# Mutations in a minibinder against a Psychrobacter peptidase C-terminal domain protein

The target was the peptidase C-terminal archaeal/bacterial domain-containing protein from Psychrobacter sp. FDAARGOS_221.

Target sequence: MKPLKQLAALAALMIAMPFAQASVYSEIEDSDAALAGQGFYPSHDEDGTGALAENEEKLTEFVLTRNETYMFTAVCDDDCTDIDLYVYDDNGQLIELDDEDDDFPIVGFTAEYSGSYYAEVTMYECATKYCGYIVRAYKEAQLGY

Starting binder sequence: MEKKVEKFAEKVIKYVKKGEKDIEIKAASSVFIFYLERYLKSKEKFSKKLYEKAVEALELLIEYYKDDPGRLEELKTLLKKVKENR

In silico complex, binder last:
Amino acid sequence: MKPLKQLAALAALMIAMPFAQASVYSEIEDSDAALAGQGFYPSHDEDGTGALAENEEKLTEFVLTRNETYMFTAVCDDDCTDIDLYVYDDNGQLIELDDEDDDFPIVGFTAEYSGSYYAEVTMYECATKYCGYIVRAYKEAQLGY
Amino acid sequence: MEKKVEKFAEKVIKYVKKGEKDIEIKAASSVFIFYLERYLKSKEKFSKKLYEKAVEALELLIEYYKDDPGRLEELKTLLKKVKENR
């Protein structure tokens, strides 16, 4: 009986190199660096990611903790010049928005309850058929450290 | 890079003048400062439009952060660098 049965699975990981997403990854790195300047760091392991055509939107769920202060940013690729960010509570009520004419919306608020919140990205200006985006949540670093 | 600095200078100016929430002003200022520092390191000259907006944003932030000595000193240093790059 041959014991080395997992070798084929390791080869598959080498194929998953993203090359079409390079500009989005550069933009999210800038987001992280900028928010670190105010003491905010990524708070969740999963982001909202995807690709949207012009005038399309996508909701991403984030579970937040009551009385914690959060920032959300959205970034998009080089073909995108205007995306907007909206955050809703679990009743569908708008909490905050950034609909400025730019490609780096930022919103911030203190969570009033623990539970689900929904970040909506709306793709307003995309020069190609689809533009990639990332929405990321950040939390204020704990004081005293 | 120039467009990012200009857009975020405008965002800072708008937010400060509008009396936006403290967290929003601080977030916009951090992004503005991040791109402004990268632009200054690039040694590109400031166009008249970019110079005027960057100076206005920095002056508003200097007043906004007047009670934060560390941030205030950083902003004054940036303002000096921008004026030297005129």
């Amino acid at each position: 009986m041959k014991p080395l049965k997992q070798l084929a699975a390791l080869a598959a990981l080498m194929i998953a190199m993203p090359f079409a997403q390079a500009s989005v990854y550069s933009e999210i790195e800038d987001s992280d660096a900028a928010l670190a300047g105010q003491g905010f760091y990524p708070s969740h392991d999963e982001d909202g990611t995807g690709a949207l055509a012009e005038n399309e939107e996508k909701l991403t769920e984030f579970v937040l903790t009551r009385n914690e202060t959060y920032m959300f940013t959205a970034v998009c690729d080089d073909d995108c010049t205007d995306i907007d960010l909206y955050v809703y509570d679990d009743n569908g009520q708008l909490i905050e928005l950034d609909d400025e004419d730019d490609d780096f919306p930022i919103v911030g608020f203190t969570a009033e309850y623990s539970g689900s919140y929904y970040a909506e990205v709306t793709m307003y200006e995309c020069a190609t058929k689809y533009c990639g985006y990332i929405v990321r949540a950040y939390k204020e670093a704990q004081l005293g450290y | 890079m120039e467009k990012k600095v200009e857009k975020f200078a405008e965002k800072v100016i708008k937010y400060v003048k509008k009396g936006e929430k403290d967290i929003e002003i601080k977030a916009a200022s951090s992004v503005f400062i991040f791109y402004l520092e990268r632009y200054l390191k690039s040694k590109e000259k400031f166009s008249k439009k970019l110079y005027e907006k960057a100076v206005e944003a920095l002056e508003l932030l200097i007043e906004y952060y007047k009670d934060d000595p560390g941030r205030l000193e950083e902003l004054k240093t940036l303002l000096k660098k921008v004026k030297e790059n005129r």

All structures were predicted, and every binding outcome was inferred from them rather than measured.

Step 1. In the binder, Lys7 in helix 1 was mutated to His and the loop residue Lys21 to Asn. Neither had assignable contacts, because the starting design, the first baseline, could not be placed reliably on the target. The pair was predicted to make binding neither tighter nor looser. The placement remained uncertain, and the mutations were not kept.

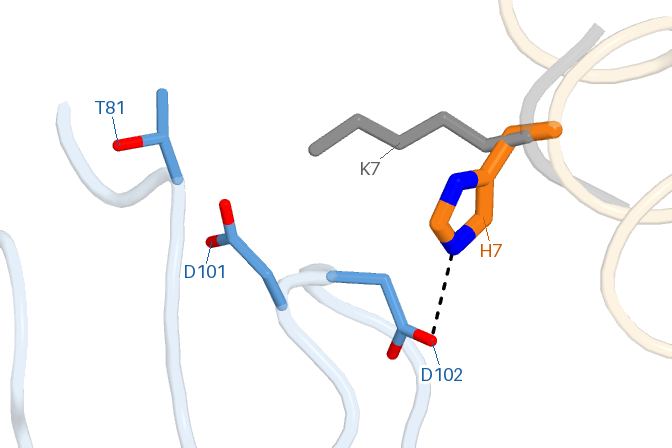
Lys7 to His with target Thr81, Asp101 and Asp102, showing the old side chain in gray, the new one in orange and target residues in blue. Here and below, any dashes link polar atoms that lie close in one sampled model; only those that persist from model to model count as bonds in the text.

Step 2. Binder Lys4, in helix 1 and likewise without a defined partner, was mutated to Thr. With Thr4 in place, the modelled binder engaged the target worse than the baseline did, and the mutation was dropped. Neither design offered dependable contacts to explain the difference.

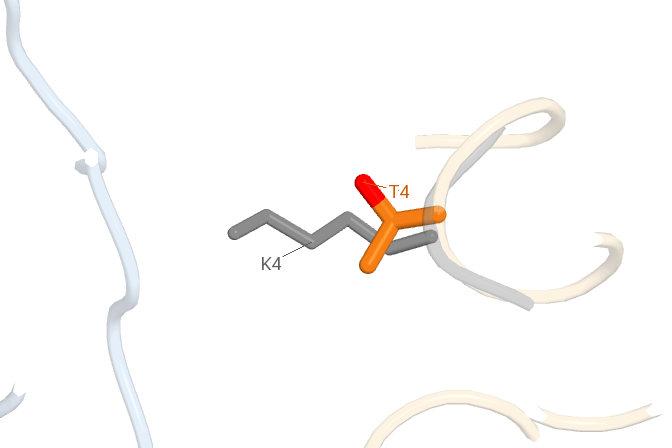
Lys4 to Thr, with the earlier binder superimposed on the new pose and no target residue near enough to draw.

Step 3. Binder Lys21, still without assignable contacts, was mutated to Arg. Predicted binding was impaired, and Lys21 stayed. The positive charge had been preserved, and the uncertain placement left the loss unexplained.

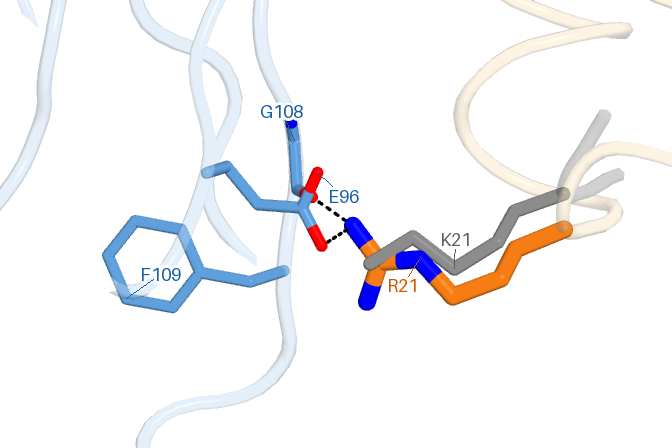
Lys21 to Arg with target Glu96, Gly108 and Phe109.

Step 4. Binder Tyr15 in helix 1 was mutated to Phe, and Phe34 in helix 2 to Tyr; neither had an established partner. The pair likely made the binder far tighter, and the variant became the baseline. It now had a well-defined position, with Phe15 against target Ile106 and Tyr34 against target Ala33 and Ala34. Removing a hydroxyl at position 15 may have suited the nonpolar isoleucine, but this step did not separate the two mutations.

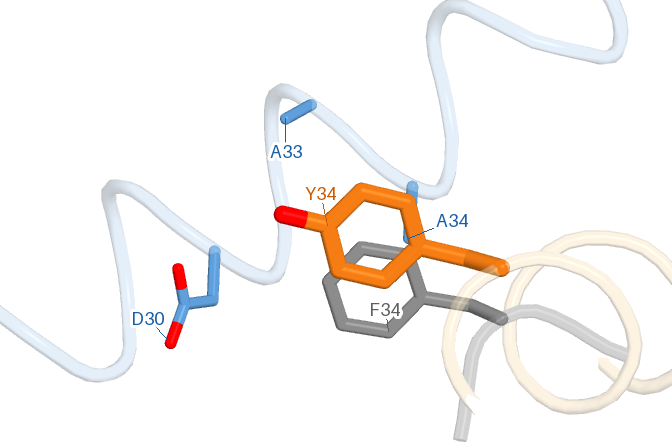
Phe34 to Tyr with target Asp30, Ala33 and Ala34.

Step 5. Binder Phe15, which rested on target Ile106, was mutated to Gln, and Ala27 in helix 2, which lay against target Phe40, Met71 and Ile106, to Leu. The target was predicted to be engaged far worse, and the baseline stood. The variant had no reliable placement. Gln may have been too polar for its site, or Leu too large for a space that a methyl group had occupied.

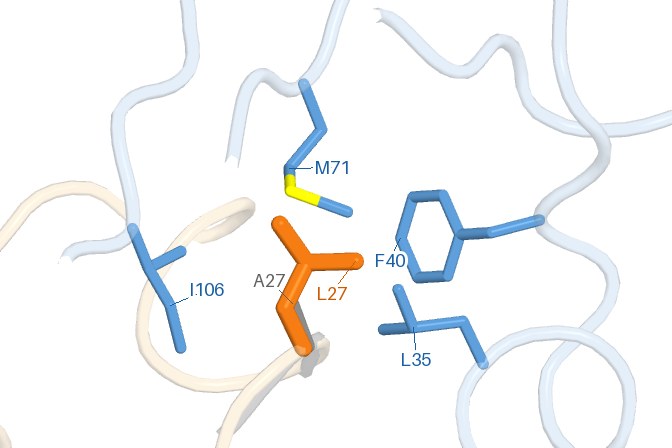
Ala27 to Leu, superimposed on the baseline pose, with target Leu35, Phe40, Met71 and Ile106.

Step 6. The mutations were Phe8 to Trp, Lys11 to Leu and Lys18 to Glu in binder helix 1, and Ser30 to Ile in helix 2. Phe8 had packed against target Phe104. Lys11 had formed salt bridges with target Asp98 and Asp102, and Lys18 with target Glu100. Ser30 had hydrogen-bonded to the backbone of target Ala34 and touched target Gln38. Computed binding was severely impaired, and nothing was kept. No new contacts could be assigned. Losing positive charge opposite an acidic patch was a plausible cause, as was added bulk at positions 8 and 30.

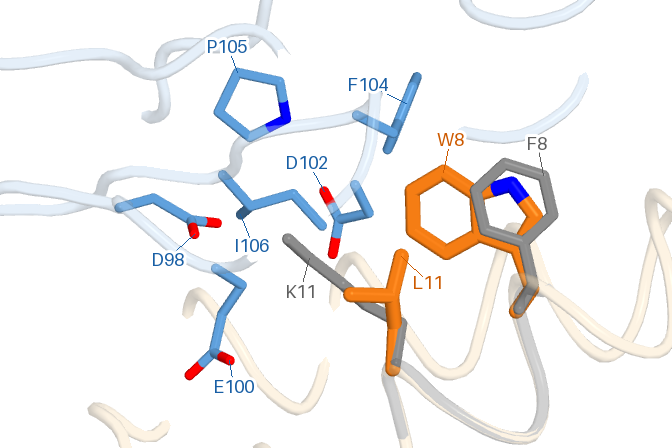
Lys11 to Leu and Phe8 to Trp, superimposed on the baseline pose, with target Asp98, Glu100, Asp102, Phe104 and Ile106.

Step 7. Binder Lys11 was mutated to Phe, Phe15 to Tyr, Ile23 to Glu and Tyr34 to Leu. Besides its salt bridges, Lys11 had hydrogen-bonded to the backbone of target Phe104 and, like Phe15, touched target Ile106. In helix 2, Ile23 had covered target Phe40, Met71 and Gly108, and Tyr34 target Ala33 and Ala34. The set was predicted to make the binder much looser and was discarded. The pose became uncertain, possibly because the Lys11 bridges were gone or because Glu23 brought charge to a nonpolar surface.

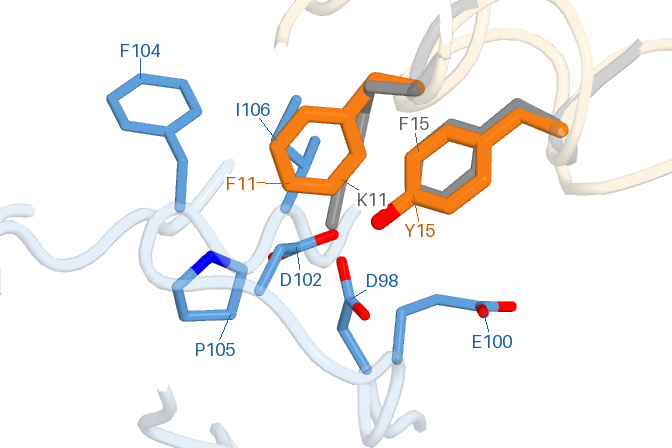
Lys11 to Phe and Phe15 to Tyr, superimposed on the baseline pose, with target Asp98, Asp102, Phe104 and Ile106.

Step 8. Binder Lys14 was mutated to Glu, Glu24 to Gly, Ser30 to Ile and Tyr34 to Phe. Lys14, in helix 1, had grazed target Glu100. Glu24, in helix 2, had lain along target Ile106, Val107 and Gly108, hydrogen-bonding to the Gly108 backbone near the like charge of target Glu96. Ser30 and Tyr34 had both contacted target Ala34. Modelled engagement was far worse, and the baseline was retained. With no dependable pose, the cause was unresolved; candidates included repulsion at Glu14, a helix weakened by Gly24 and crowding by Ile30.

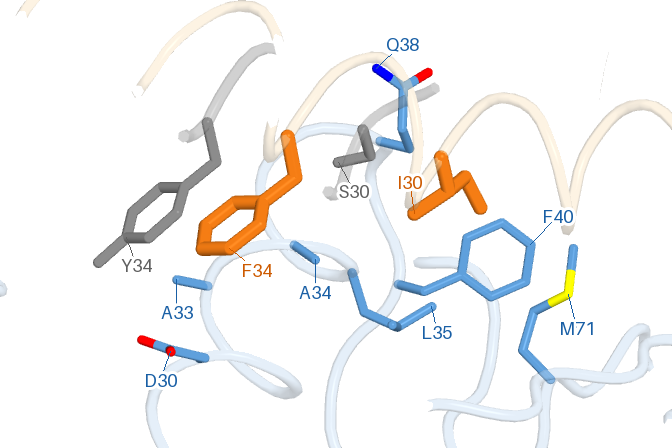
Ser30 to Ile and Tyr34 to Phe with target Asp30, Ala33, Ala34, Leu35 and Gln38.

Step 9. Binder Glu24, which lay along target Ile106 to Gly108 and near target Glu96, was mutated to Asp. Predicted binding was greatly impaired, and the mutation was rejected. Removing one methylene was enough to leave the binder without a settled position. The shorter side chain may have held its charge where it could neither reach water easily nor find a partner, although no contacts were available to confirm this.

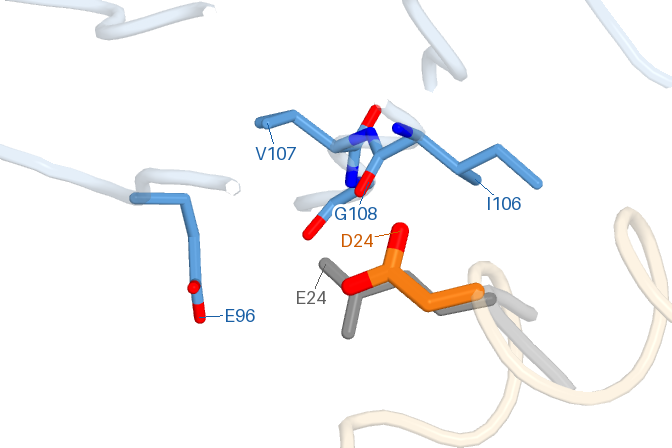
Glu24 to Asp, superimposed on the baseline pose, with target Glu96, Ile106, Val107 and Gly108.

Step 10. Binder Phe8 was mutated to Tyr, Lys21 to Asp, Ser30 to Ile and Lys80 to Glu. Phe8 had touched target Phe104, and Ser30 target Ala34 and Gln38. Lys21 had paired with target Glu96 and hydrogen-bonded to the backbone of target Gly108, while Lys80, in helix 4, had no consistent partner. The combination likely made binding far looser and was not kept. The variant could not be placed with confidence. Asp21 may have repelled target Glu96, and Ile30 was again suspect, though it had not been tested alone.

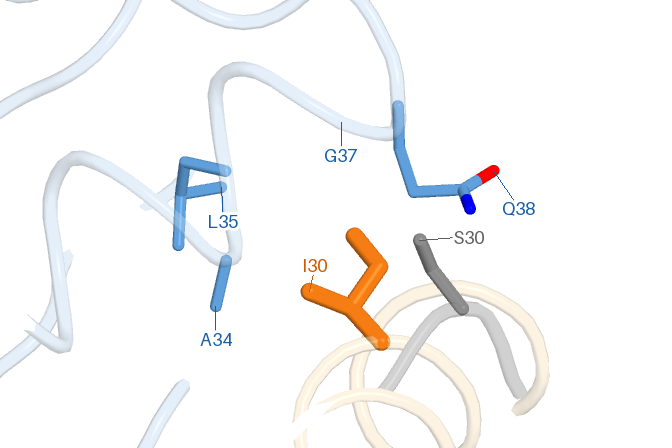
Ser30 to Ile with target Ala34, Leu35, Gly37 and Gln38.

Step 11. Binder Ser30, which hydrogen-bonded to the backbone of target Ala34 and touched target Gln38, was mutated to Ala. With Ala30 in place, the target was predicted to be engaged better, and the variant became the baseline. Ala30 gave up the hydrogen bond and packed against target Leu35 and Gln38. The site apparently preferred a small nonpolar group, and alanine's strong helix propensity may also have helped.

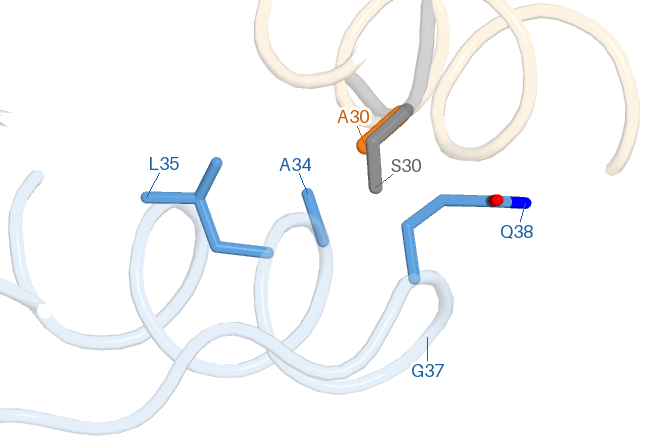
Ser30 to Ala with target Ala34, Leu35, Gly37 and Gln38.

Step 12. Binder Lys14, which only brushed target Glu100, was mutated to Arg, and Val31 in helix 2, which touched target Ala34, Leu35 and Phe104, to Met. Computed binding was essentially unchanged, and the pair was not adopted. Arg14 formed salt bridges with target Glu100 and Asp102, Met31 exchanged target Leu35 for target Ser31, and binder Tyr35 gained a hydrogen bond to target Asp30. These gains may have been offset by lost packing between binder Lys26 and target Glu140, and between binder Ala27 and target Phe40.

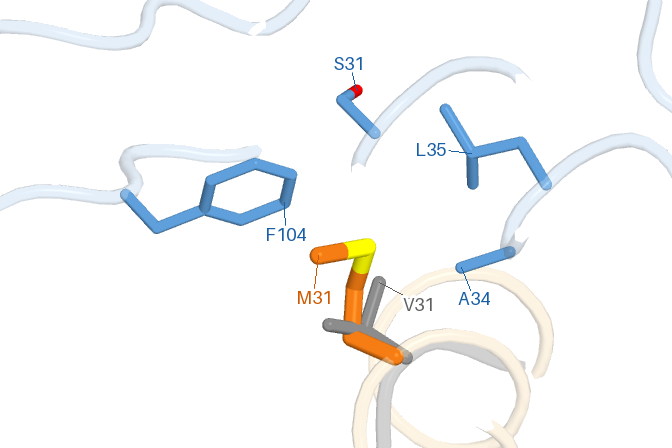
Val31 to Met with target Ser31, Ala34, Leu35 and Phe104.

Step 13. Binder Arg38 in helix 2, which formed a salt bridge with target Asp30, was mutated to Lys. This likely made the binder neither tighter nor looser, and Arg38 stayed. Lys38 hardly reached the aspartate, suggesting that the bridge contributed little.

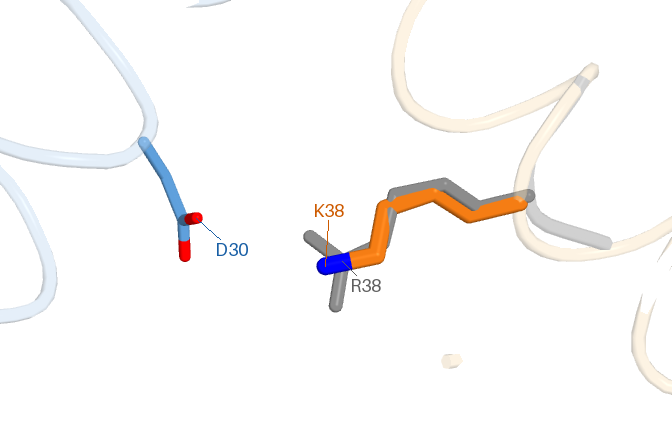
Arg38 to Lys with target Asp30.

Step 14. Binder Lys14 was mutated to Arg, Glu20 to Lys, Ala27 to Gly and Val31 to Met. Lys14 had grazed target Glu100, and the loop residue Glu20 had made no lasting contact. Ala27 had touched target Phe40, Met71 and Ile106, and Val31 target Ala34, Leu35 and Phe104. The modelled variant engaged the target better, and all four mutations entered the baseline. Arg14 and Met31 repeated their contacts from step 12, Lys20 formed a salt bridge with target Glu96, and Gly27 only skimmed the surface. Binder Ile23 gained contact with target Thr69, while binder Arg38 lost its bridge. Since Arg14 and Met31 had been neutral as a pair, the gain probably required the new charge at position 20, the room made at position 27, or both.

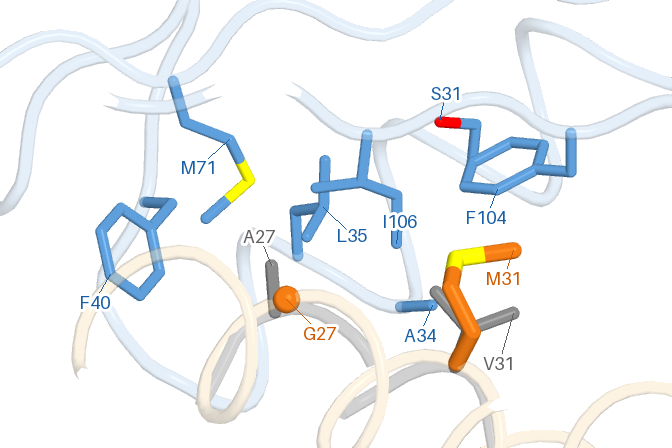
Val31 to Met and Ala27 to Gly with target Ser31, Ala34, Leu35, Phe40, Met71, Phe104 and Ile106.

Step 15. Binder Lys7 was mutated to Met, Lys11 to Glu, Glu24 to Leu and Tyr34 to Lys. Lys7 had paired with target Asp103, and Lys11 with target Asp98 and Asp102. Glu24 had lain along target Ile106 to Gly108, and Tyr34 had hydrogen-bonded to target Asp30 while covering target Ala33 and Ala34. Predicted binding was severely impaired, and the set was dropped. No reliable pose remained. Reversing the charge of position 11 beside two aspartates was a likely contributor, though its effect was not isolated.

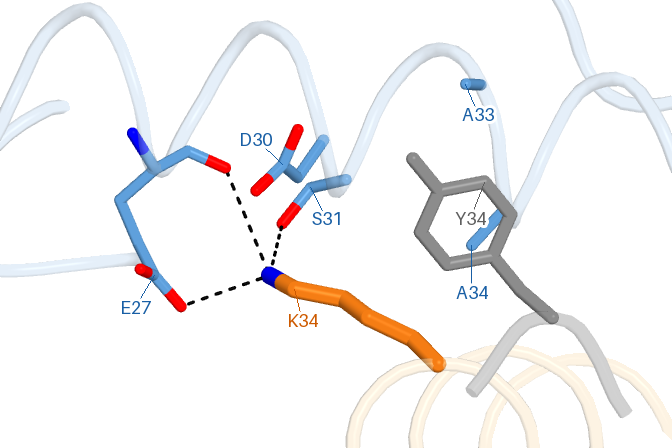
Tyr34 to Lys with target Glu27, Asp30, Ser31, Ala33 and Ala34.

Step 16. Binder Lys21 was mutated to Asn, Glu24 to Ala, Lys26 to Leu and Tyr34 to Phe. Lys21 had paired with target Glu96, Glu24 had sat near that same acid, and both had hydrogen-bonded to the backbone of target Gly108. Lys26, in helix 2, had touched target Phe40 and bridged to target Glu140, and Tyr34 had hydrogen-bonded to target Asp30. The set was predicted to make the binder tighter and was carried forward. Asn21 hydrogen-bonded to both former partners of Lys21, Ala24 lightly touched target Ile106, Leu26 packed against target Gln38, and Phe34 kept the ring's packing. Binder Lys20 traded its salt bridge for a hydrogen bond to the backbone of target Leu97. Relief of repulsion at position 24 or a better fit at 21 or 26 could each have contributed.

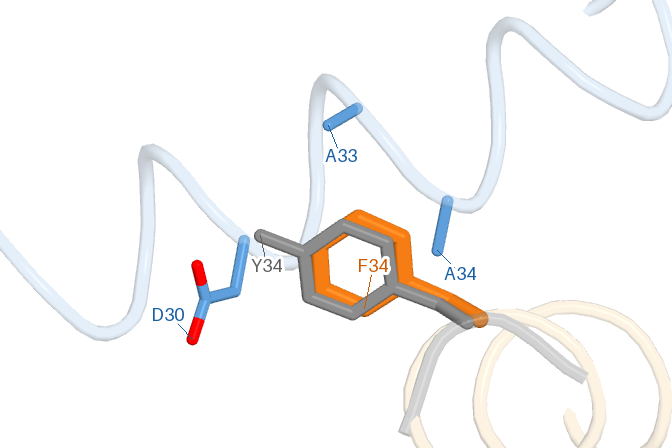
Tyr34 to Phe with target Asp30, Ala33 and Ala34.

Step 17. Binder Ala24, in slight contact with target Ile106, was mutated back to Glu, and Phe34, lying on target Asp30, Ala33 and Ala34, back to Tyr. The target was predicted to be engaged about as well as by the baseline, which was retained. Both hydrogen bonds returned, as did the close approach of Glu24 to target Glu96. The gain in step 16 therefore seemed to owe more to Asn21, Leu26 or both.

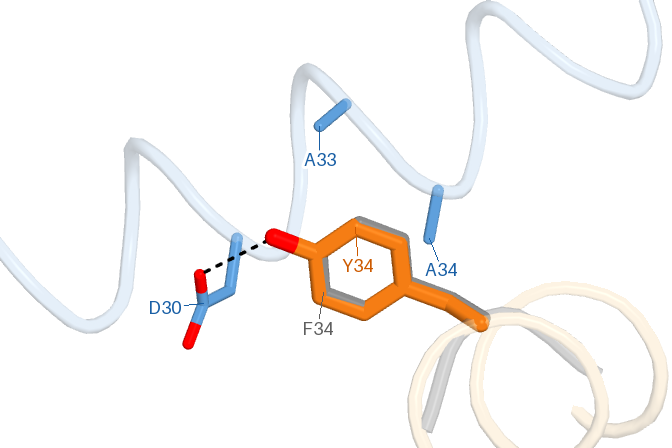
Phe34 to Tyr with target Asp30, Ala33 and Ala34.

Step 18. Binder Ile23, which touched target Thr69, Gly108 and Phe109, was mutated to Val, and Lys83 in helix 4, which had no regular partner, to Arg. Computed binding was about the same, and neither mutation was kept. Val23 packed against target Phe40, Thr69, Met71 and Gly108, while Arg83 found no stable contact. Either branched nonpolar residue appeared to suit position 23.

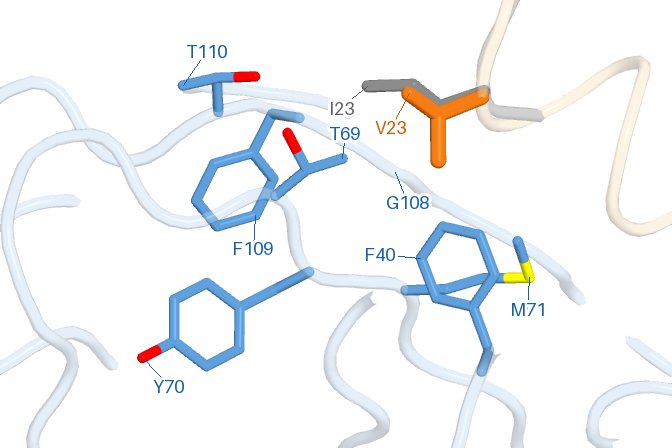
Ile23 to Val with target Phe40, Thr69, Met71, Gly108 and Phe109.

Step 19. Binder Phe34, packed against target Asp30, Ala33 and Ala34, was mutated to Tyr on its own. This likely left binding neither tighter nor looser, and Phe34 stayed. Tyr34 kept the packing and added a hydrogen bond to target Asp30, which may only have repaid the cost of displacing water. The result hinted that Phe15 had driven the gain in step 4, although the surrounding sequence had since changed.

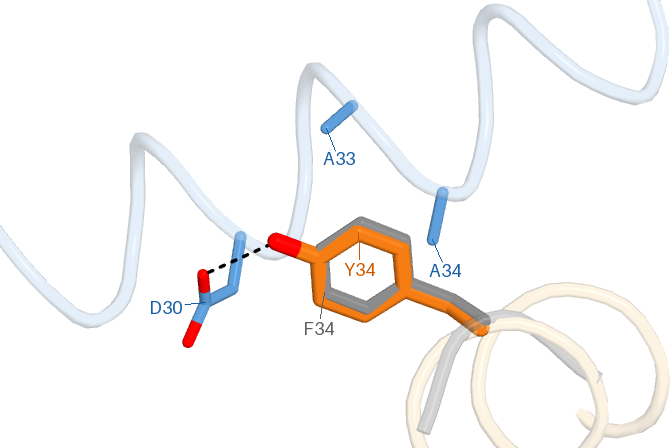
Phe34 to Tyr with target Asp30, Ala33 and Ala34.

The best design overall was that of step 16: MEKKVEKFAEKVIRFVKKGKNDIAILGASAMFIFYLERYLKSKEKFSKKLYEKAVEALELLIEYYKDDPGRLEELKTLLKKVKENR

It differed from the start by Lys14 to Arg, Tyr15 to Phe, Glu20 to Lys, Lys21 to Asn, Glu24 to Ala, Lys26 to Leu, Ala27 to Gly, Ser30 to Ala and Val31 to Met. Its interface was modelled with confidence, and its predicted binding was far better than that of the starting design.

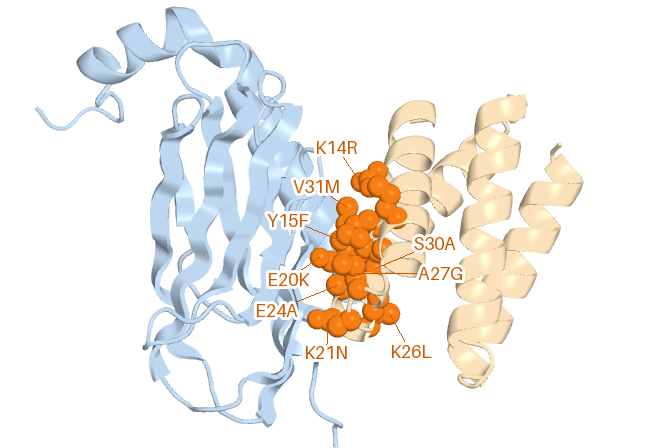
The final complex, with the target in pale blue, the binder in pale orange and side chains that differ from the start as orange spheres.

The predictions favored a positively charged face on binder helix 1. Lys7, Lys11, Arg14 and Lys18 met the acidic patch formed by target Asp98, Glu100, Asp102 and Asp103, and binder Lys4 paired with target Glu27. Among these charges, binder Phe8 rested on target Phe104 and binder Phe15 on target Asp98. In the binder loop, hydrogen-bond donors at positions 20 and 21 suited target Glu96 and the nearby backbone.

On binder helix 2, the predictions favored nonpolar residues of suitable size: Ile or Val at 23, Gly or Ala at 27, Ala at 30, and Phe or Tyr at 34, with Leu26 and Met31 also packing against the target. Position 24 accepted Glu or Ala, but Asp was strongly disfavored. Removing or reversing the positive charges of helix 1, charging position 23 and placing bulky residues at 27 or 30 also appeared best avoided, although that evidence came mostly from combined mutations. Hydrogen bonds and salt bridges to target Asp30 brought little predicted benefit.